Sequence variants of a nanobody against a BON domain-containing protein

The target was a BON domain-containing protein from Actinomycetes, possibly a single domain of it: MRAGTFELVVSTVLSPALVAAFDGFTVSRIDSGRTYLVGWVDDQARLNGLLELMADLTIELVSVNRIPDVSMSD

The starting nanobody, numbered sequentially along its chain, was: QVQLQESGGGLVQPGGSLRLSCAASGFTLSTGIASWVRQAPGEGREWVSSILFRIDKAYYADSVKGRFTIARDNVKNTLYLLMDSLKSDDTAVYYCAKSEDFNLGVDDYDYWGQGTQVTVSS

Predicted complex (target, then binder):
Amino acid sequence: MRAGTFELVVSTVLSPALVAAFDGFTVSRIDSGRTYLVGWVDDQARLNGLLELMADLTIELVSVNRIPDVSMSD
Amino acid sequence: QVQLQESGGGLVQPGGSLRLSCAASGFTLSTGIASWVRQAPGEGREWVSSILFRIDKAYYADSVKGRFTIARDNVKNTLYLLMDSLKSDDTAVYYCAKSEDFNLGVDDYDYWGQGTQVTVSS
Repeated sequence: MRAGTFELVVSTVLSPALVAAFDGFTVSRIDSGRTYLVGWVDDQARLNGLLELMADLTIELVSVNRIPDVSMSD
Repeated sequence: QVQLQESGGGLVQPGGSLRLSCAASGFTLSTGIASWVRQAPGEGREWVSSILFRIDKAYYADSVKGRFTIARDNVKNTLYLLMDSLKSDDTAVYYCAKSEDFNLGVDDYDYWGQGTQVTVSS
């Protein structure tokens, strides 16, 4: 897996403590009881670690999406 | 009866260190979340640090990262906050808080101590 920027969406409003558990991620928005986290993921092992973290903390994952890089070409 | 009692606060110079203690009784520090939350005069409560016991990991607010360390002693059933490199901005009442649900807002913990005053003055 190539490195990139990812969005994680979870089905609850995360407390400051739980947001801090997602090292390298920041909250981009909170909407309709969901938290949208954006951050850099270096490799598949990091992504798997984030999925394991969510499972360990009983956080329900809504979606995982790669955010495309901005294109300079028109 | 579940109780949390903080101690170890006091007056310290900038750059100094303190260790806060939070003695727990009526339950063990082994499930859920335990946190330090602080409140400066005229301010809202600010989350400082937590231990999530299920995964045995500690987390910190950006404002204290690298300076503060949260720890526990299972034998004494006590939570600690080790504070180094203290700044005037760290002046606040520090509360120990505990809950079984670990996704709570800063005001929503099930159990609170009475607080201990930390004053950092030049």

All structures and binding changes described here were computed from predicted interfaces, and none was measured.

1. The first trial, N103P in the nanobody's CDR3, was predicted to weaken binding. N103 had hydrogen-bonded to target T12 and S15 and to the backbone of V13 and S15, while resting against L14 and L18. The variant could not be placed reliably on the target, but proline has no side-chain amide and restricts the backbone, and either might have mattered.

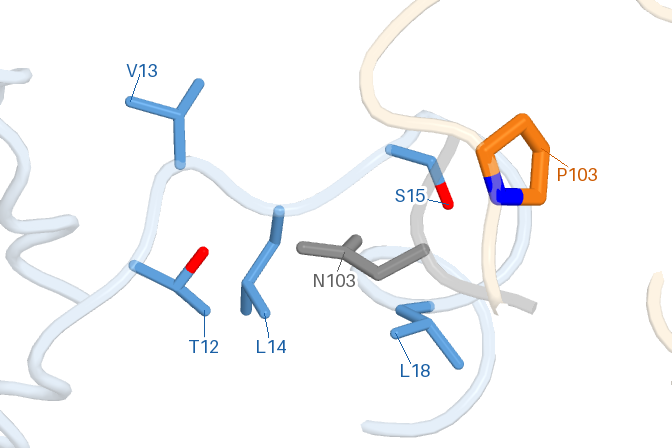
N103P is overlaid on the parent's pose near target T12, V13, L14, S15 and L18, with the old side chain gray, the new one orange and target residues blue. The close-ups each come from a single predicted structure, whose polar contacts are dashed; the description keeps to bonds found in a majority of the models.

2. With N103I, predicted affinity fell below that of the parent sequence. No dependable pose emerged. Isoleucine is close to asparagine in size, but its hydrocarbon side chain cannot hydrogen-bond to the target loop, which was probably the cost.

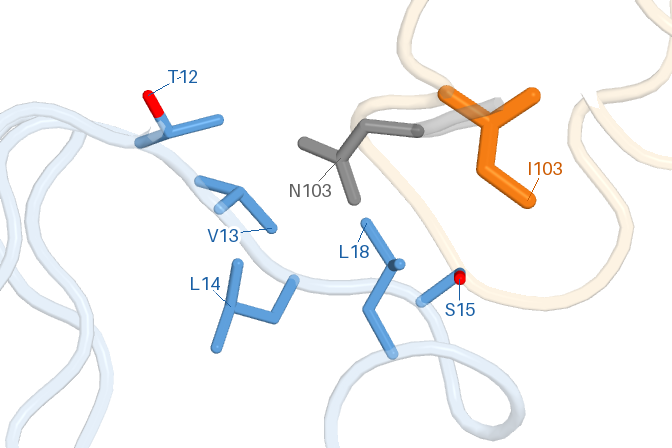
N103I is shown with target T12, V13, L14, S15 and L18.

3. L52W, in CDR2, was expected to hurt. L52 had lain against L57 in a target helix. The bulky indole may have been too large for this spot, although the variant's placement was too uncertain to confirm that.

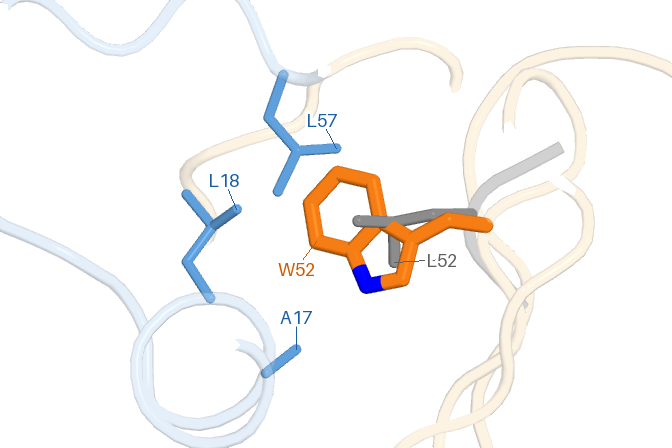
L52W appears beside target A17, L18 and L57.

4. The N103V variant was expected to be a weaker binder. Its position on the target was also unresolved. Like isoleucine, valine is branched and nonpolar, so it presumably could not replace asparagine's hydrogen bonds.

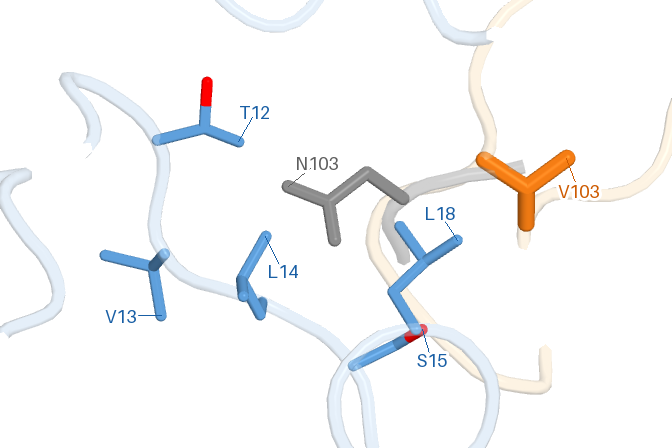
N103V is shown near target T12 through S15 and L18.

5. Predicted affinity rose with L52F+R54K, which became the parent sequence. F52 kept leucine's contact with target L57 and also reached A17 and L18. R54 had hydrogen-bonded to the backbone of target D56, whereas K54 only grazed that residue. Broader hydrophobic packing by the phenyl ring was a plausible reason for the gain, but neither mutation was tested alone.

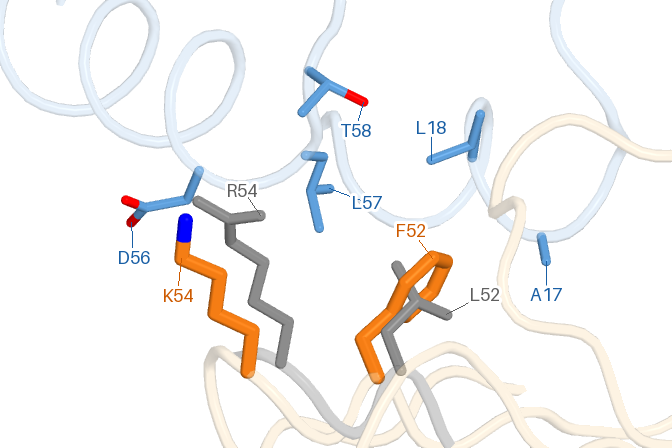
L52F+R54K is drawn with target A17, L18, D56, L57 and T58.

6. D107N, in CDR3, left predicted affinity about the same, and the parent sequence was kept. Neither side chain made a lasting contact with the target, which probably explained why removing the charge mattered little.

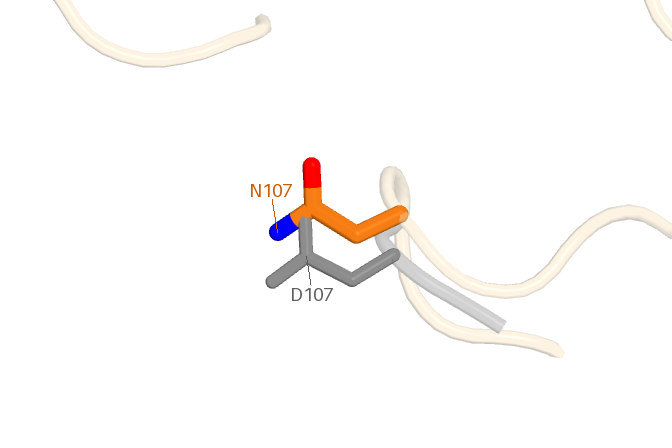
D107N is shown with no target residue near enough to draw.

7. The modelled interaction got weaker with Y59W+N103Y. In CDR2, W59 retained tyrosine's packing against target A20 and A21 and added a hydrogen bond to the A17 backbone. Y103, however, lost the hydrogen bonds to the target loop and only brushed L18. The nanobody shifted: its F52 left target A17 and L18 for D56, its framework W47 left target P16, and its K57 and F102 met target L53 and T58, respectively. Losing N103 was a likely cause, though the pair did not isolate it.

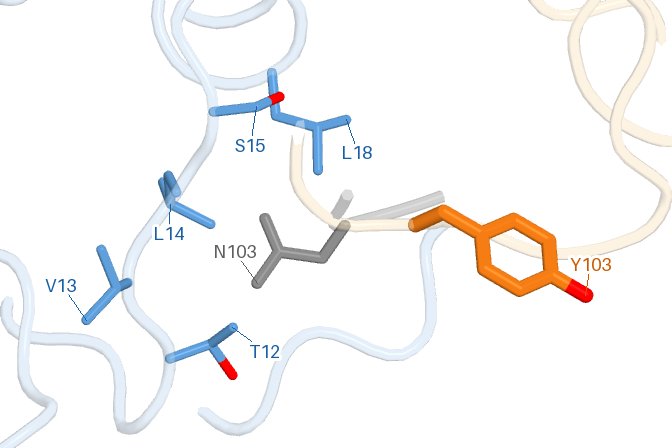
N103Y appears with target T12, V13, L14, S15 and L18.

8. S50I+K54G, both in CDR2, was predicted to weaken binding greatly. I50 settled against target A17, which serine had scarcely reached, while nanobody F52 lost its contact there. G54 gave up lysine's faint contact with target D56. Isoleucine may have crowded the phenyl ring, or glycine may have loosened the loop, but these modest contact changes did not fully explain so large a drop.

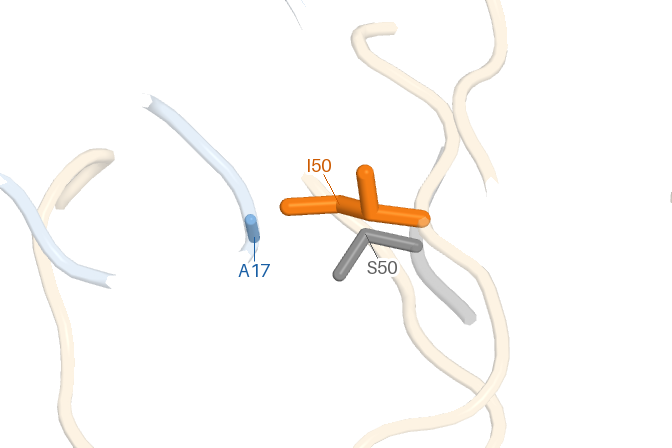
S50I is shown next to target A17.

9. N103V, now made in the parent sequence carrying F52 and K54, was expected to hurt. Valine only skimmed target S15 and L18 and made none of asparagine's hydrogen bonds. Nanobody I55 also lost its packing against target L57, suggesting that the disturbance extended into CDR2.

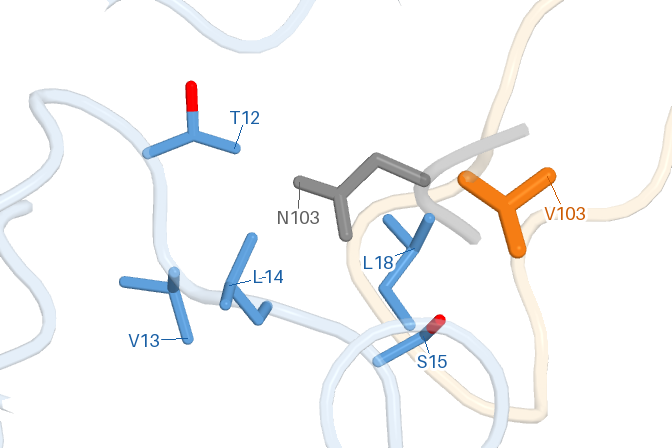
N103V is drawn beside target T12, V13, L14, S15 and L18.

10. With K54L+N103D, predicted affinity fell steeply. There was no trustworthy pose from which to read contacts. Aspartate resembles asparagine in shape, but its charged side chain cannot donate a hydrogen bond and is costly to bury. That may have suited the target loop poorly, although K54L could have shared the blame.

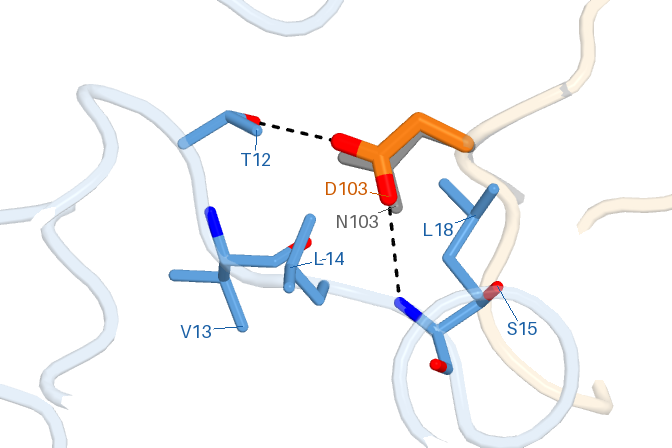
N103D is shown with target T12 through S15 and L18.

11. F102L, in CDR3, was expected to help, and it was carried forward. F102 had contacted target L18 and L57, while L102 kept only L57. The contacts therefore did not explain the gain. Perhaps the smaller, more flexible side chain fitted more easily between its neighbors.

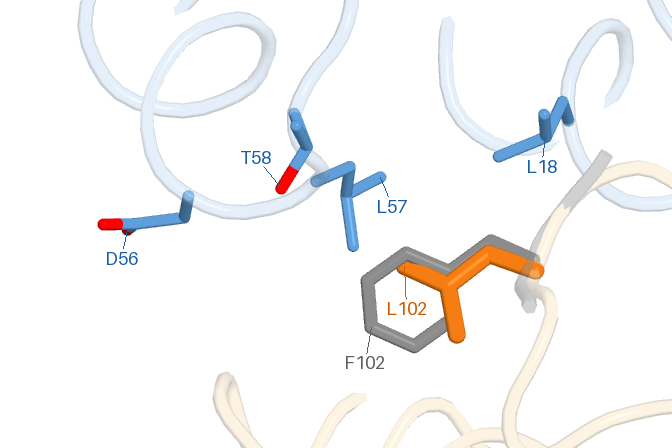
F102L appears among target L18, D56, L57 and T58.

12. N103E made the modelled interaction weaker. Glutamate leaned on target T12 and L18 without reproducing asparagine's hydrogen bonds. Nanobody K54 gained a hydrogen bond to the target's D56 backbone, evidently too little to compensate. Polarity alone seemed insufficient at position 103, where length and a hydrogen-bond donor probably mattered too.

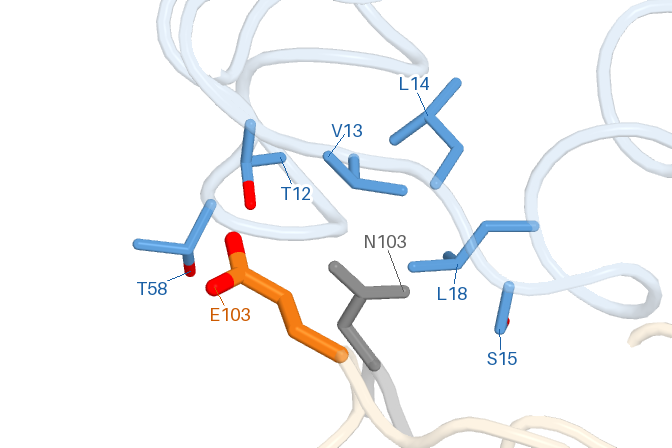
N103E is drawn with target T12 through S15, L18 and T58.

13. The F52V+Y59F variant was expected to be a weaker binder. V52 still touched target L57 but no longer reached A17 or L18. F59 covered target A20 and A21 as tyrosine had. The contacts pointed to lost packing at position 52, without excluding a role for the missing hydroxyl at 59.

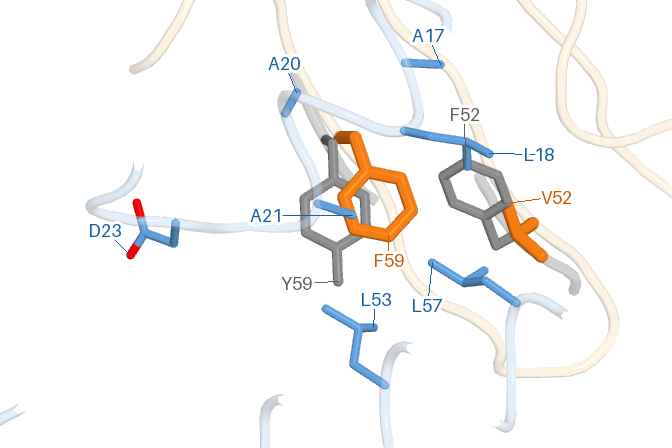
F52V+Y59F is shown with target A17, L18, A20, A21, D23, L53 and L57.

14. Predicted affinity fell with Y59M. Methionine preserved the contacts with target A20 and A21 and added A17. Nanobody K57 gained packing against target A21 and a salt bridge to D23, while nanobody I55 parted from target L57. That hydrophobic loss, or methionine's flexibility, may have outweighed the additions.

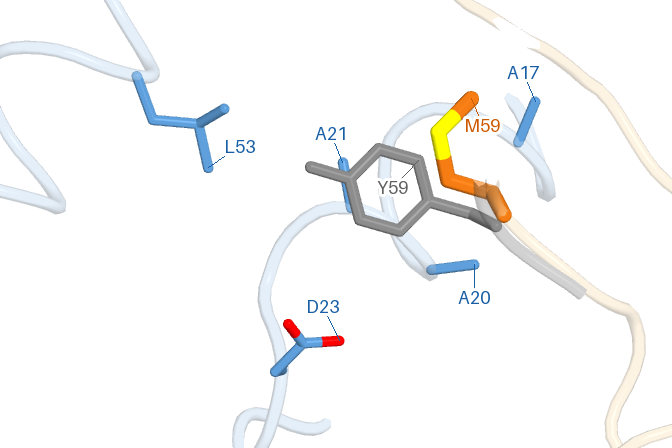
Y59M appears near target A17, A20, A21, D23 and L53.

15. Y59T was predicted to strengthen binding and joined the parent sequence. Threonine maintained the packing against target A20 and A21 and hydrogen-bonded to the A17 backbone. As with methionine, nanobody K57 reached target A21 and D23, but this time nanobody I55 kept its contact. A short hydroxyl-bearing side chain seemed to suit this alanine-rich helix, bonding to it while leaving room for the lysine.

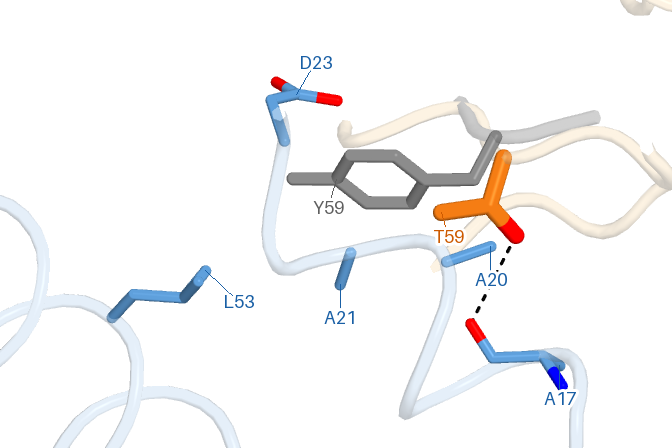
Y59T appears near target A17, A20, A21, D23 and L53.

16. F52M+L104R was expected to hurt. M52 held on to target A17 and L18 but lost phenylalanine's contact with L57. In CDR3, residue 104 made only glancing contact with target S15 before and after. Incomplete coverage of the hydrophobic patch was the more apparent explanation, although the added charge was not tested separately.

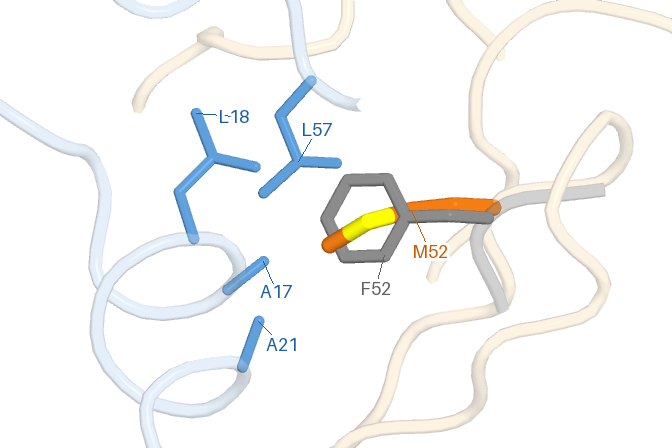
F52M is shown with target A17, L18, A21 and L57.

17. With K57E, in CDR2, the modelled interaction got weaker. K57 had rested on target A21 and formed a salt bridge with D23, whereas E57 made no persistent contact. Reversing the charge probably turned an attraction to D23 into repulsion.

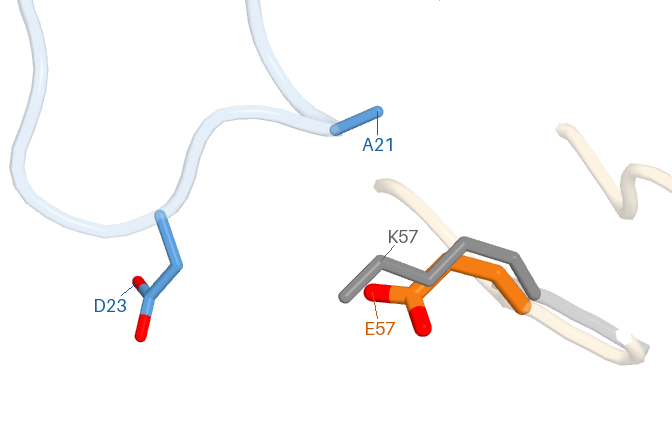
K57E is drawn beside target A21 and D23.

The best design came from trial 15 and carried L52F+R54K+Y59T+F102L. Its interface was modelled with confidence, and it was expected to be a much stronger binder than the starting nanobody.

Its sequence was: QVQLQESGGGLVQPGGSLRLSCAASGFTLSTGIASWVRQAPGEGREWVSSIFFKIDKATYADSVKGRFTIARDNVKNTLYLLMDSLKSDDTAVYYCAKSEDLNLGVDDYDYWGQGTQVTVSS

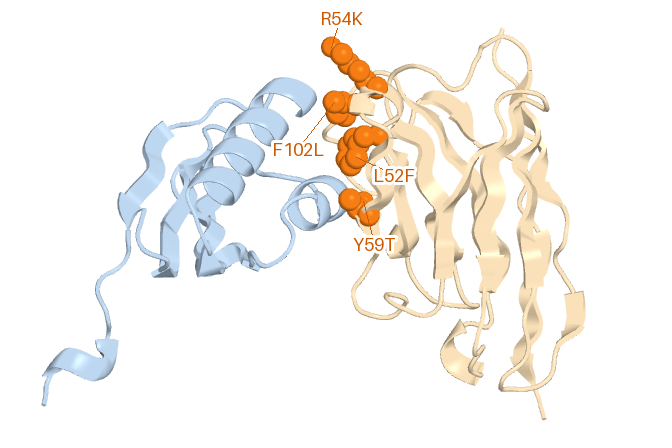
The whole final complex is shown with the target pale blue, the nanobody pale orange and the side chains changed by L52F+R54K+Y59T+F102L as orange spheres.

Against this target, the predictions favored a precise polar anchor beside a hydrophobic patch. The anchor was nanobody N103, which hydrogen-bonded to the target loop at V13 and S15. Every variant that replaced it, whether with a nonpolar, aromatic or acidic residue, had lower predicted affinity. On the patch, the favored designs had F52 spanning target A17, L18 and L57, while variants with valine, methionine or tryptophan there fell behind their parents, the first two alongside other mutations. Leucine was preferred to phenylalanine at nanobody position 102, and it shared target L57 with nanobody I55.

Along the target helix beginning at P16, framework W47 supplied packing, though it was never varied. Here the predictions favored a small hydrogen-bonding threonine at nanobody position 59 over tyrosine or methionine, and a positive K57 facing target D23. They argued against a negative charge at nanobody position 57, and most strongly against the combinations S50I+K54G and K54L+N103D.